A lysine juts from a helix of the target, the stage 0 sporulation protein A homolog from Eubacteriales, placing a positive charge beside a stretch of nonpolar surface. Our binder, an antibody Fv, sits over this site. Every structure and outcome here comes from computation, and none has been measured.

Target sequence: MRNIIIISKNDELKRQLTSILTCTGYPHIYSSYDCMKTLSLVYRLNPKLIIIDMELPSIIFNDLLKLFSQPMKKIMLFIAPHSDVDANILILIKKGYSHFVIHPITEQLLINQVKEIMDQDNS

Starting design: VH: EVQLVESGGGVVQPGRSLRLSCAASGFDLDLYSMHWVRQAPGKGLEWVAVINDDASIKYYADSVKGRFTISRDNSKSTLYLQMNNLRAEDTAVYYCARAKLRLLTGGVVRPISARYWGQGTLVTVSS VL: QSVLTQPPSVSAAPGQKVTISCSGSSSNIGSDGVSWYQQLPGTAPKLLIYDNNKRLSGIPDRFSGSKSGTSATLGITGLQTGDEADYYCGTVPSSTAAIVFGGGTKLTVL

In silico complex, binder last:
């Protein structure tokens, strides 16, 4: 089962991501922005993909990142706001995160990253 | 508020050495690749060198390779260009620049243009 | 080394339109985005346009860019005396981190 967790407070973004993912063959989608609920979902579902909204409040965003071990960095996809590559993206790259989608989100941009992450897990 | 200020230019004889500095402010230098670009009097722009954020990767134009060394001190927010065995053709205004970046797959970033420039510092190599 | 060719000079009267060409090859303009820089007399270059046709914030829309094949064009409409400058095209080939510049074009506003 290829479970996906979406971490965002933005209902429109969650609907957009869910619509694209469901239509392209990824129907097992869960959402949270709460650290305890997210931790519970990670343990119960063993997700193949975690999508995190970079527009979360910085305290919540930083607390959520502390929950994730080094192996989990490979399955994380960040949704960045409308901007060029900025300091926030560069900081995450230095921490070992490598998967990003910058607004505006298109099906092609999102699914290219999703497939890259899902294809890494051949075991 | 991104500001780049070059210094260290001057008049030197051929075969001598000179070190240029570029003071960076308004951004965290240790996150960014940095470039040197030069312009001979009355001539066009010529890219000289690039250094990545932690100085693990450096590239040089063929015209300066083996003679010039790019370096950085992130704790001082400063970029350097050490120029050895100077020649008359090295006479130019030297600019430091920070590029606009594009994000590629796998968290790779690449420069696409020189967005931020300093005012330049003049190096004259003359006997 | 890639060579980007620009006309050495162009001129036009105030209020007129001018275009500045930049010719390259499949290894640079044919494969990668083109940028345009303005250098006013005695000043550093300033980025105007990147990715062929995208204006940097604060650049008036009378500056425009386009690319076709291995050639790029900077267009300037409603010329002003303050537009008198040197203009450079540039690109960063995907195979290198080096920034490649054209030879420059002097714009005179008469």
């Amino acid at each position: 089962m290829r479970n996906i967790i979406i971490i965002s407070k933005n209902d429109e973004l969650k609907r957009q991501l869910t619509s694209i993912l469901t239509c392209t063959g990824y129907p097992h989608i869960y959402s949270s922005y709460d650290c305890m609920k997210t931790l519970s979902l990670v343990y119960r579902l063993n997700p193949k993909l975690i999508i995190i909204d970079m527009e979360l409040p910085s305290i919540i965003f930083n607390d959520l990142l502390k929950l994730f071990s080094q192996p989990m960095k490979k399955i994380m996809l960040f949704i960045a706001p409308h901007s060029d590559v900025d300091a926030n993206i560069l900081i995450l790259i230095k921490k070992g995160y490598s998967h990003f989608v910058i607004h505006p989100i298109t099906e092609q941009l999102l699914i290219n990253q999703v497939k890259e992450i899902m294809d890494q897990d051949n075991s | 508020e991104v500001q780049l200020v070059e210094s260290g230019g001057g008049v030197v004889q051929p075969g001598r050495s000179l070190r240029l500095s570029c003071a960076a402010s308004g951004f965290d230098l240790d996150l960014y690749s940095m470039h040197w670009v030069r312009q001979a009097p009355g001539k066009g722009l010529e890219w000289v060198a690039v250094i990545n954020d932690d100085a693990s990767i450096k590239y040089y134009a063929d015209s300066v390779k083996g003679r010039f060394t790019i370096s950085r001190d992130n704790s001082k927010s400063t970029l350097y260009l050490q120029m050895n065995n100077l020649r008359a053709e090295d006479t130019a205004v030297y600019y430091c620049a920070r590029a606009k970046l594009r994000l590629l797959t796998g968290g790779v970033v690449r420069p696409i243009s020189a967005r931020y420039w300093g005012q330049g510092t003049l190096v004259t190599v003359s006997s | 080394q890639s060579v980007l060719t620009q006309p050495p000079s162009v001129s036009a009267a105030p209020g007129q339109k001018v275009t500045i060409s930049c010719s390259g090859s499949s290894s640079n303009i044919g494969s990668d985005g083109v940028s345009w820089y303005q250098q006013l007399p005695g000043t550093a270059p300033k980025l105007l346009i990147y990715d062929n046709n995208k204006r940097l914030s604060g650049i008036p829309d009378r500056f425009s860019g386009s690319k076709s094949g291995t050639s790029a064009t900077l267009g300037i409409t409603g010329l002003q005396t303050g537009d008198e400058a040197d203009y450079y095209c540039g690109t960063v080939p995907s195979s290198t981190a080096a920034i490649v510049f054209g030879g420059g074009t002097k714009l005179t506003v008469l």

Binder residues are marked HC (heavy chain) or LC (light chain) and numbered sequentially along each chain; unmarked residues are the target's. At the start, that lysine, K94, forms a salt bridge with HC D53 and a hydrogen bond with the backbone of HC D30. Nearby, HC L31, HC Y32, HC L101 and HC V109 gather around L90.

What happens if we put HC L103R/G107I into the long CDR-H3 loop?

Prediction: Computed binding goes down sharply. HC L103 originally rests against target F100 and I102, while HC G107 shares a backbone hydrogen bond with S98. The variant has no reliable pose. Charge on a nonpolar patch or bulk in place of glycine could be responsible.

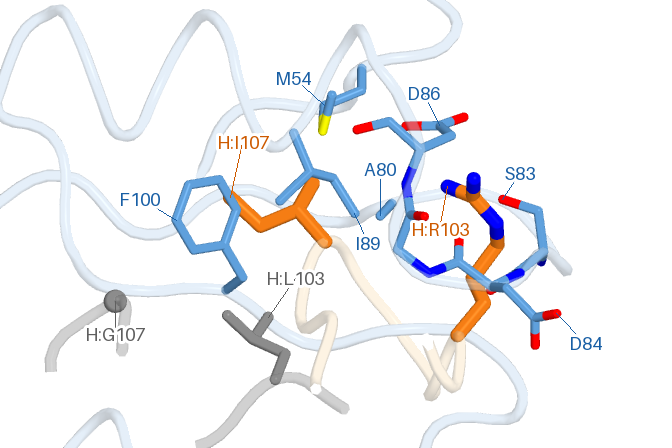
HC L103R/G107I laid onto the earlier pose near target V85, I89 and F100, with old side chains gray, new ones orange and target residues blue. The close-ups each come from a single predicted structure, whose polar contacts are dashed; the text follows the consensus of the predictions, so the two can differ.

How about the aromatic pair HC L31W/R102F?

Prediction: This variant ranks lower. In CDR-H1, HC L31 covers target A87, L90, I91 and K94; tryptophan trades A87 and I91 for I93. HC R102 only grazes V85, whereas phenylalanine lies against S83 and D84. Although CDR-H3 gains hydrogen bonds, the K94 salt bridge and some packing around L90 disappear, which may outweigh the gains.

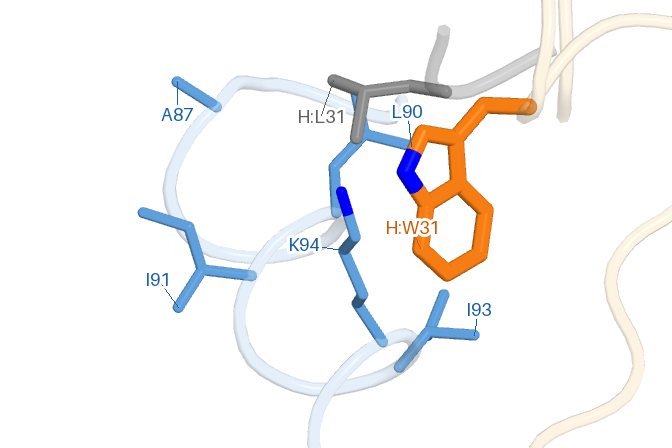
HC L31W beside target A87, L90, I91, I93 and K94.

And with a different partner for that tryptophan, in HC L31W/L101S?

Prediction: The pair is expected to hurt badly. HC L101 normally contacts target V85 and L90, and a small, polar serine would cover them poorly. The variant cannot be placed with confidence, however, and neither substitution is tested alone.

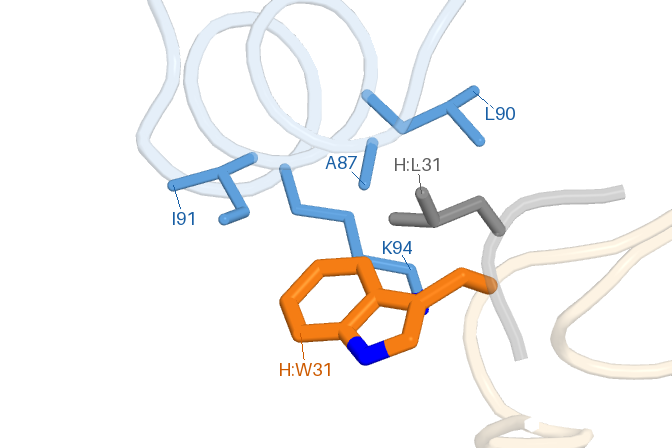
HC L31W with target A87, L90, I91 and K94.

What does HC Y32R do, next door in CDR-H1?

Prediction: Computed binding stays about level, and we keep the starting design. Arginine leans on target L90 as tyrosine does, presumably through its hydrocarbon stem. Meanwhile, D84 exchanges a salt bridge with HC K100 for a hydrogen bond with LC Y50.

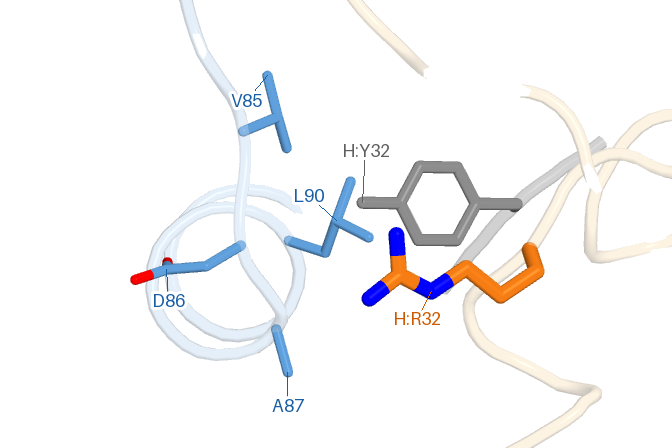
HC Y32R near target V85, D86, A87 and L90.

Does swapping leucine for its isomer, HC L31I, matter?

Prediction: The substitution is expected to reduce affinity. Isoleucine touches the same target residues, but the bridge from HC K100 to D84 is lost. Branching closer to the backbone may subtly alter how the loops sit.

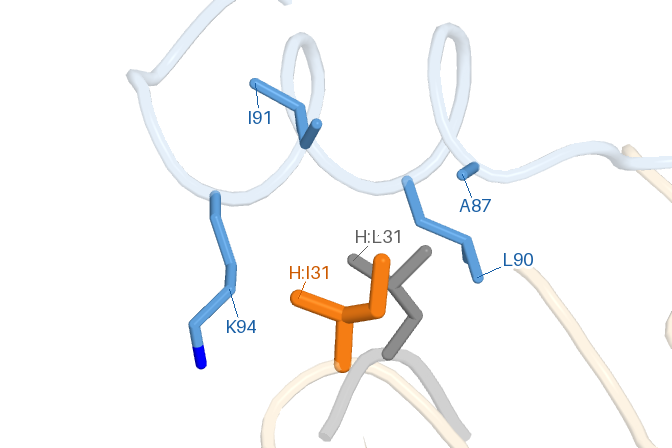
HC L31I against target A87, L90, I91 and K94.

Suppose we enlarge side chains along CDR-H3 with HC L101W/T105R/G107Y?

Prediction: The predicted effect is strongly negative. The original residues supply packing on target V85 and L90, a glancing touch on Q113 and E116, and the backbone bond to S98. No dependable pose emerges afterward, so crowding is only a guess.

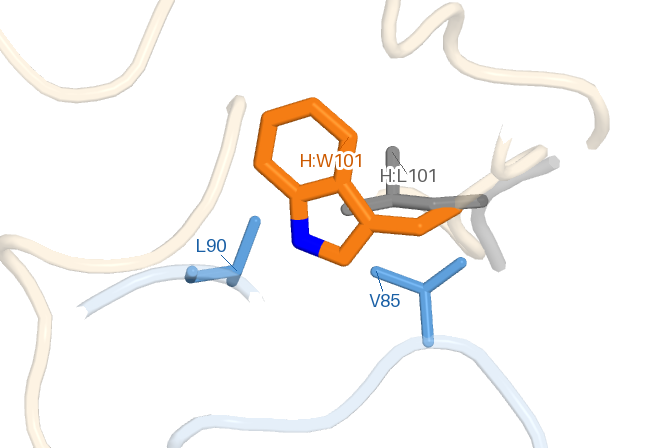
HC L101W laid onto the earlier pose beside target V85 and L90.

Where does HC G107Q/V109W land?

Prediction: It ranks far lower. HC V109 starts against target L90 and HC G107 against S98, but the variant's placement is uncertain. The loop may need glycine's small size or flexibility, though the tryptophan could also be at fault.

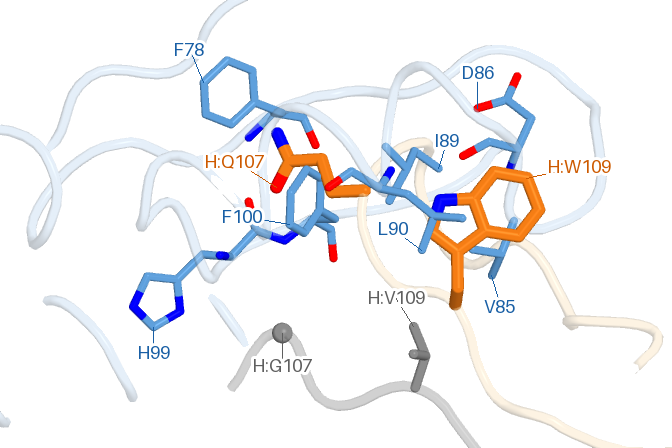
HC G107Q/V109W laid onto the earlier pose near target V85, I89, L90 and F100.

What would you expect from HC L101Y alone?

Prediction: It is expected to enhance affinity, and becomes the running best. Tyrosine preserves leucine's contacts with target V85 and L90, and its ring plausibly covers them more fully. LC Y50 also gains a hydrogen bond to D84, this time with the HC K100 salt bridge intact.

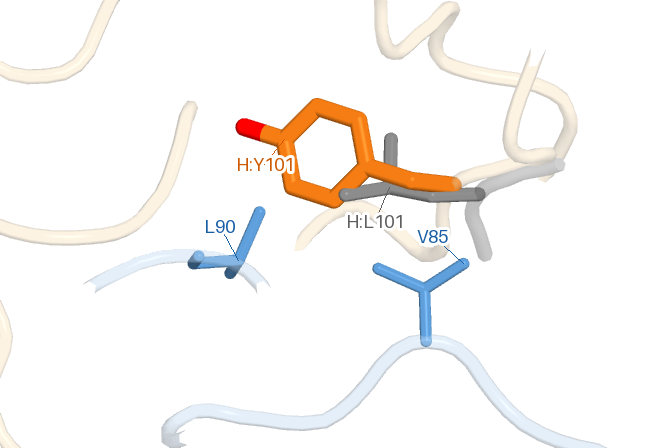
HC L101Y against target V85 and L90.

With that tyrosine carried forward, how does HC G106I/G107R fare?

Prediction: Computed binding goes down steeply. HC G106 only brushes target S98 and E116, while its neighbor holds the backbone bond to S98. With both replaced, no trustworthy pose remains, again suggesting that this turn accommodates large side chains poorly.

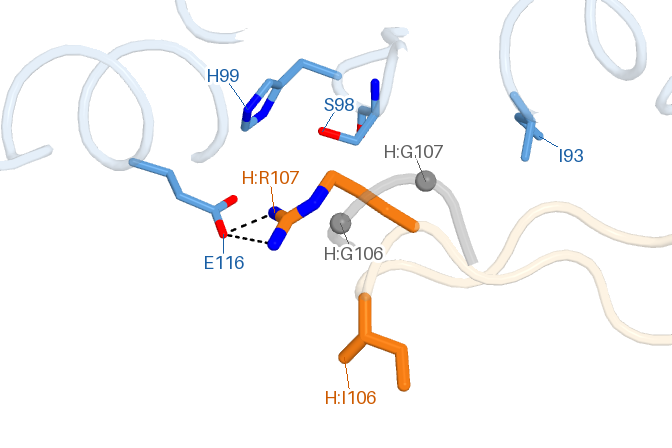
HC G106I/G107R near target I93, S98, H99 and E116.

What if both chains change, through HC D53R/L103I and LC Y50N?

Prediction: The variant ranks far below the running best. In CDR-H2, HC D53R forfeits the salt bridge and sets a positive charge near target K94. In the framework, LC Y50N gives up the bond to D84. The pose shifts: HC I103 finds S83, V85 and I89 while keeping F100, but HC G107 leaves S98 and HC V109 leaves L90. Charge reversal is a reasonable suspect, though it is not isolated.

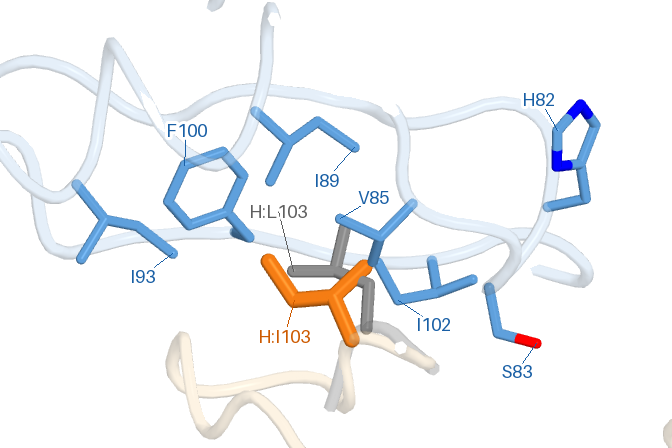
HC L103I among target S83, V85, I89 and F100, with the old binder laid onto the new pose.

What comes of rearranging charge in CDR-H3 with HC V108R/R115E?

Prediction: The pair is expected to help, and joins the running best. Neither position holds a steady target contact before or after, so the effect may be indirect. HC L103 gains a backbone bond to S83 and packing against S83 and I89, while the links from HC K100 to D84 and HC G107 to S98 disappear.

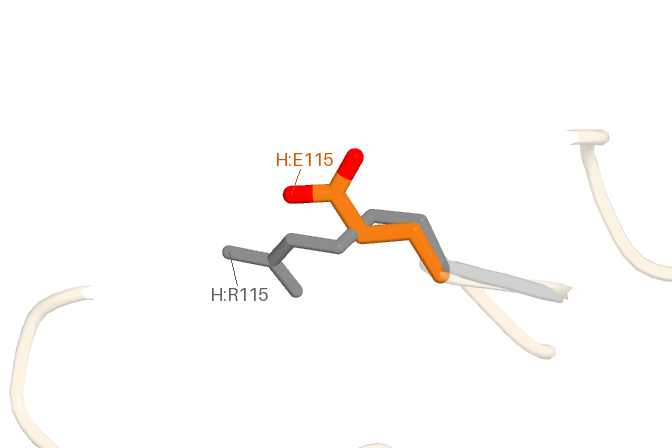
HC R115E, with the old binder laid onto the new pose and no target residue close enough to draw.

From there, what does HC L103K bring?

Prediction: It is expected to reduce affinity greatly. Lysine still lies along target F100 and I102, and even hydrogen bonds to the F100 backbone, but loses leucine's contacts with S83 and I89. HC G107 regains S98, while bonds from HC G106 to F100 and LC K54 to S83 vanish. Burying a charge here probably costs more than the new bonds repay.

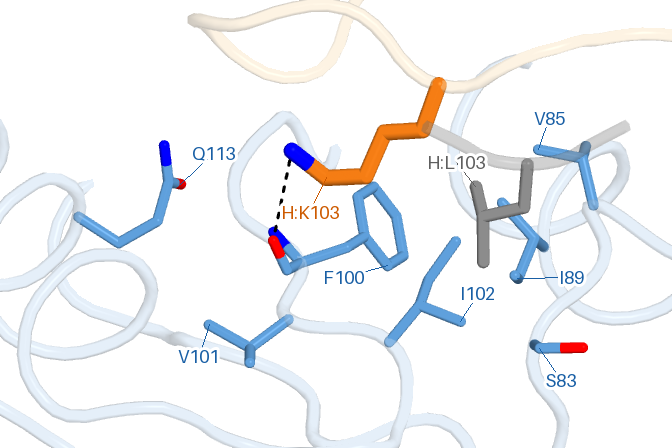
HC L103K among target S83, I89, F100 and I102.

How would you call HC L104N/T105P/R110E?

Prediction: Computed binding goes up, and these substitutions are kept. HC residue 104 stays at the fringe near target I102, and HC residue 110 has no stable contact either way. Proline gives up threonine's packing on Q113 and merely skims L109. The HC G106 backbone switches from F100 to Q113, and some packing on I89 and L90 is lost. Proline may stiffen the loop usefully, but the contacts do not clearly explain the gain.

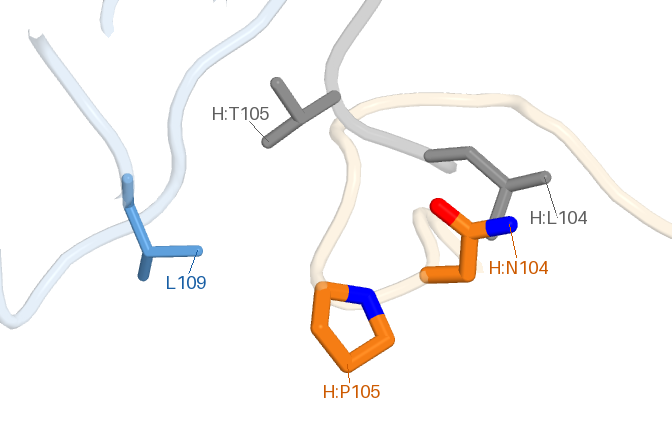
HC L104N/T105P near target L109, with the old binder laid onto the new pose.

What if one side chain grows and another is removed, in HC L31F/V109G?

Prediction: This ranks much lower. In the running best, HC L31 fits against target A87, L90 and I91, and HC V109 against V85 and I93. The variant yields no convincing pose. The ring may crowd the helix, or glycine may leave a gap.

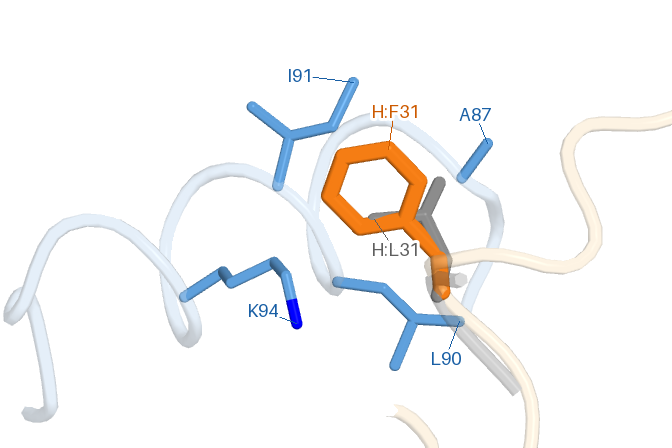
HC L31F laid onto the earlier pose beside target A87, L90, I91 and K94.

And HC D53Y/G106H together with LC Y50K?

Prediction: The predicted effect is negative. HC Y53 rests against target K94 without the former salt bridge, and HC D30 trades its backbone bond to K94 for a bridge of its own. HC H106 keeps the backbone bond to Q113. LC K50 pairs with D84 by charge, replacing tyrosine's hydrogen bond and packing. The new salt bridges apparently fail to cover the losses.

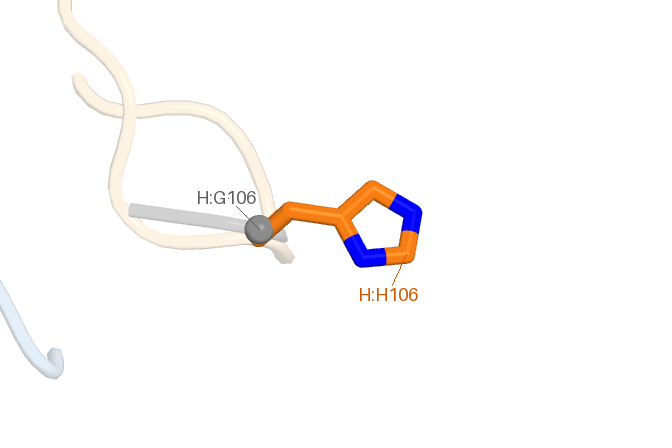
HC G106H, with no target residue close enough to draw.

The best design overall therefore carries HC L101Y/L104N/T105P/V108R/R110E/R115E, and its predicted binding ranks far above the start. In its confidently modelled interface, HC R108 forms a salt bridge with target E116, a contact not seen when that arginine first enters.

Final design: VH: EVQLVESGGGVVQPGRSLRLSCAASGFDLDLYSMHWVRQAPGKGLEWVAVINDDASIKYYADSVKGRFTISRDNSKSTLYLQMNNLRAEDTAVYYCARAKYRLNPGGRVEPISAEYWGQGTLVTVSS VL: QSVLTQPPSVSAAPGQKVTISCSGSSSNIGSDGVSWYQQLPGTAPKLLIYDNNKRLSGIPDRFSGSKSGTSATLGITGLQTGDEADYYCGTVPSSTAAIVFGGGTKLTVL

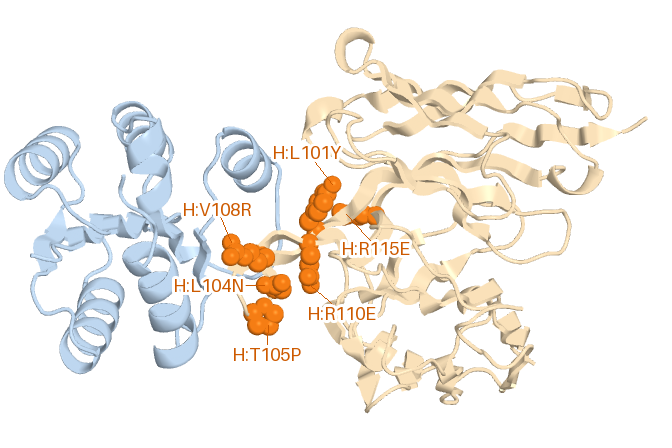
The whole final complex, with the target pale blue, the binder pale orange and side chains that differ from the start as orange spheres.

So what does this target want? The predictions favor a well-fitted hydrophobic core: leucine at HC 31 against A87, L90 and I91, tyrosine at HC 101 over V85 and L90, and leucine at HC 103 on F100 and I102. Single substitutions support each choice. With less direct evidence, they favor valine at HC 109 and a polar rim, where HC D53 meets K94, LC Y50 meets D84 and HC R108 meets E116.

They disfavor positive charge at HC 103 and reshaping HC L31. Variants that replace HC D53, LC Y50, HC V109 or the glycines at HC 106 and HC 107 also rank lower, although always alongside other substitutions, so those warnings are less certain.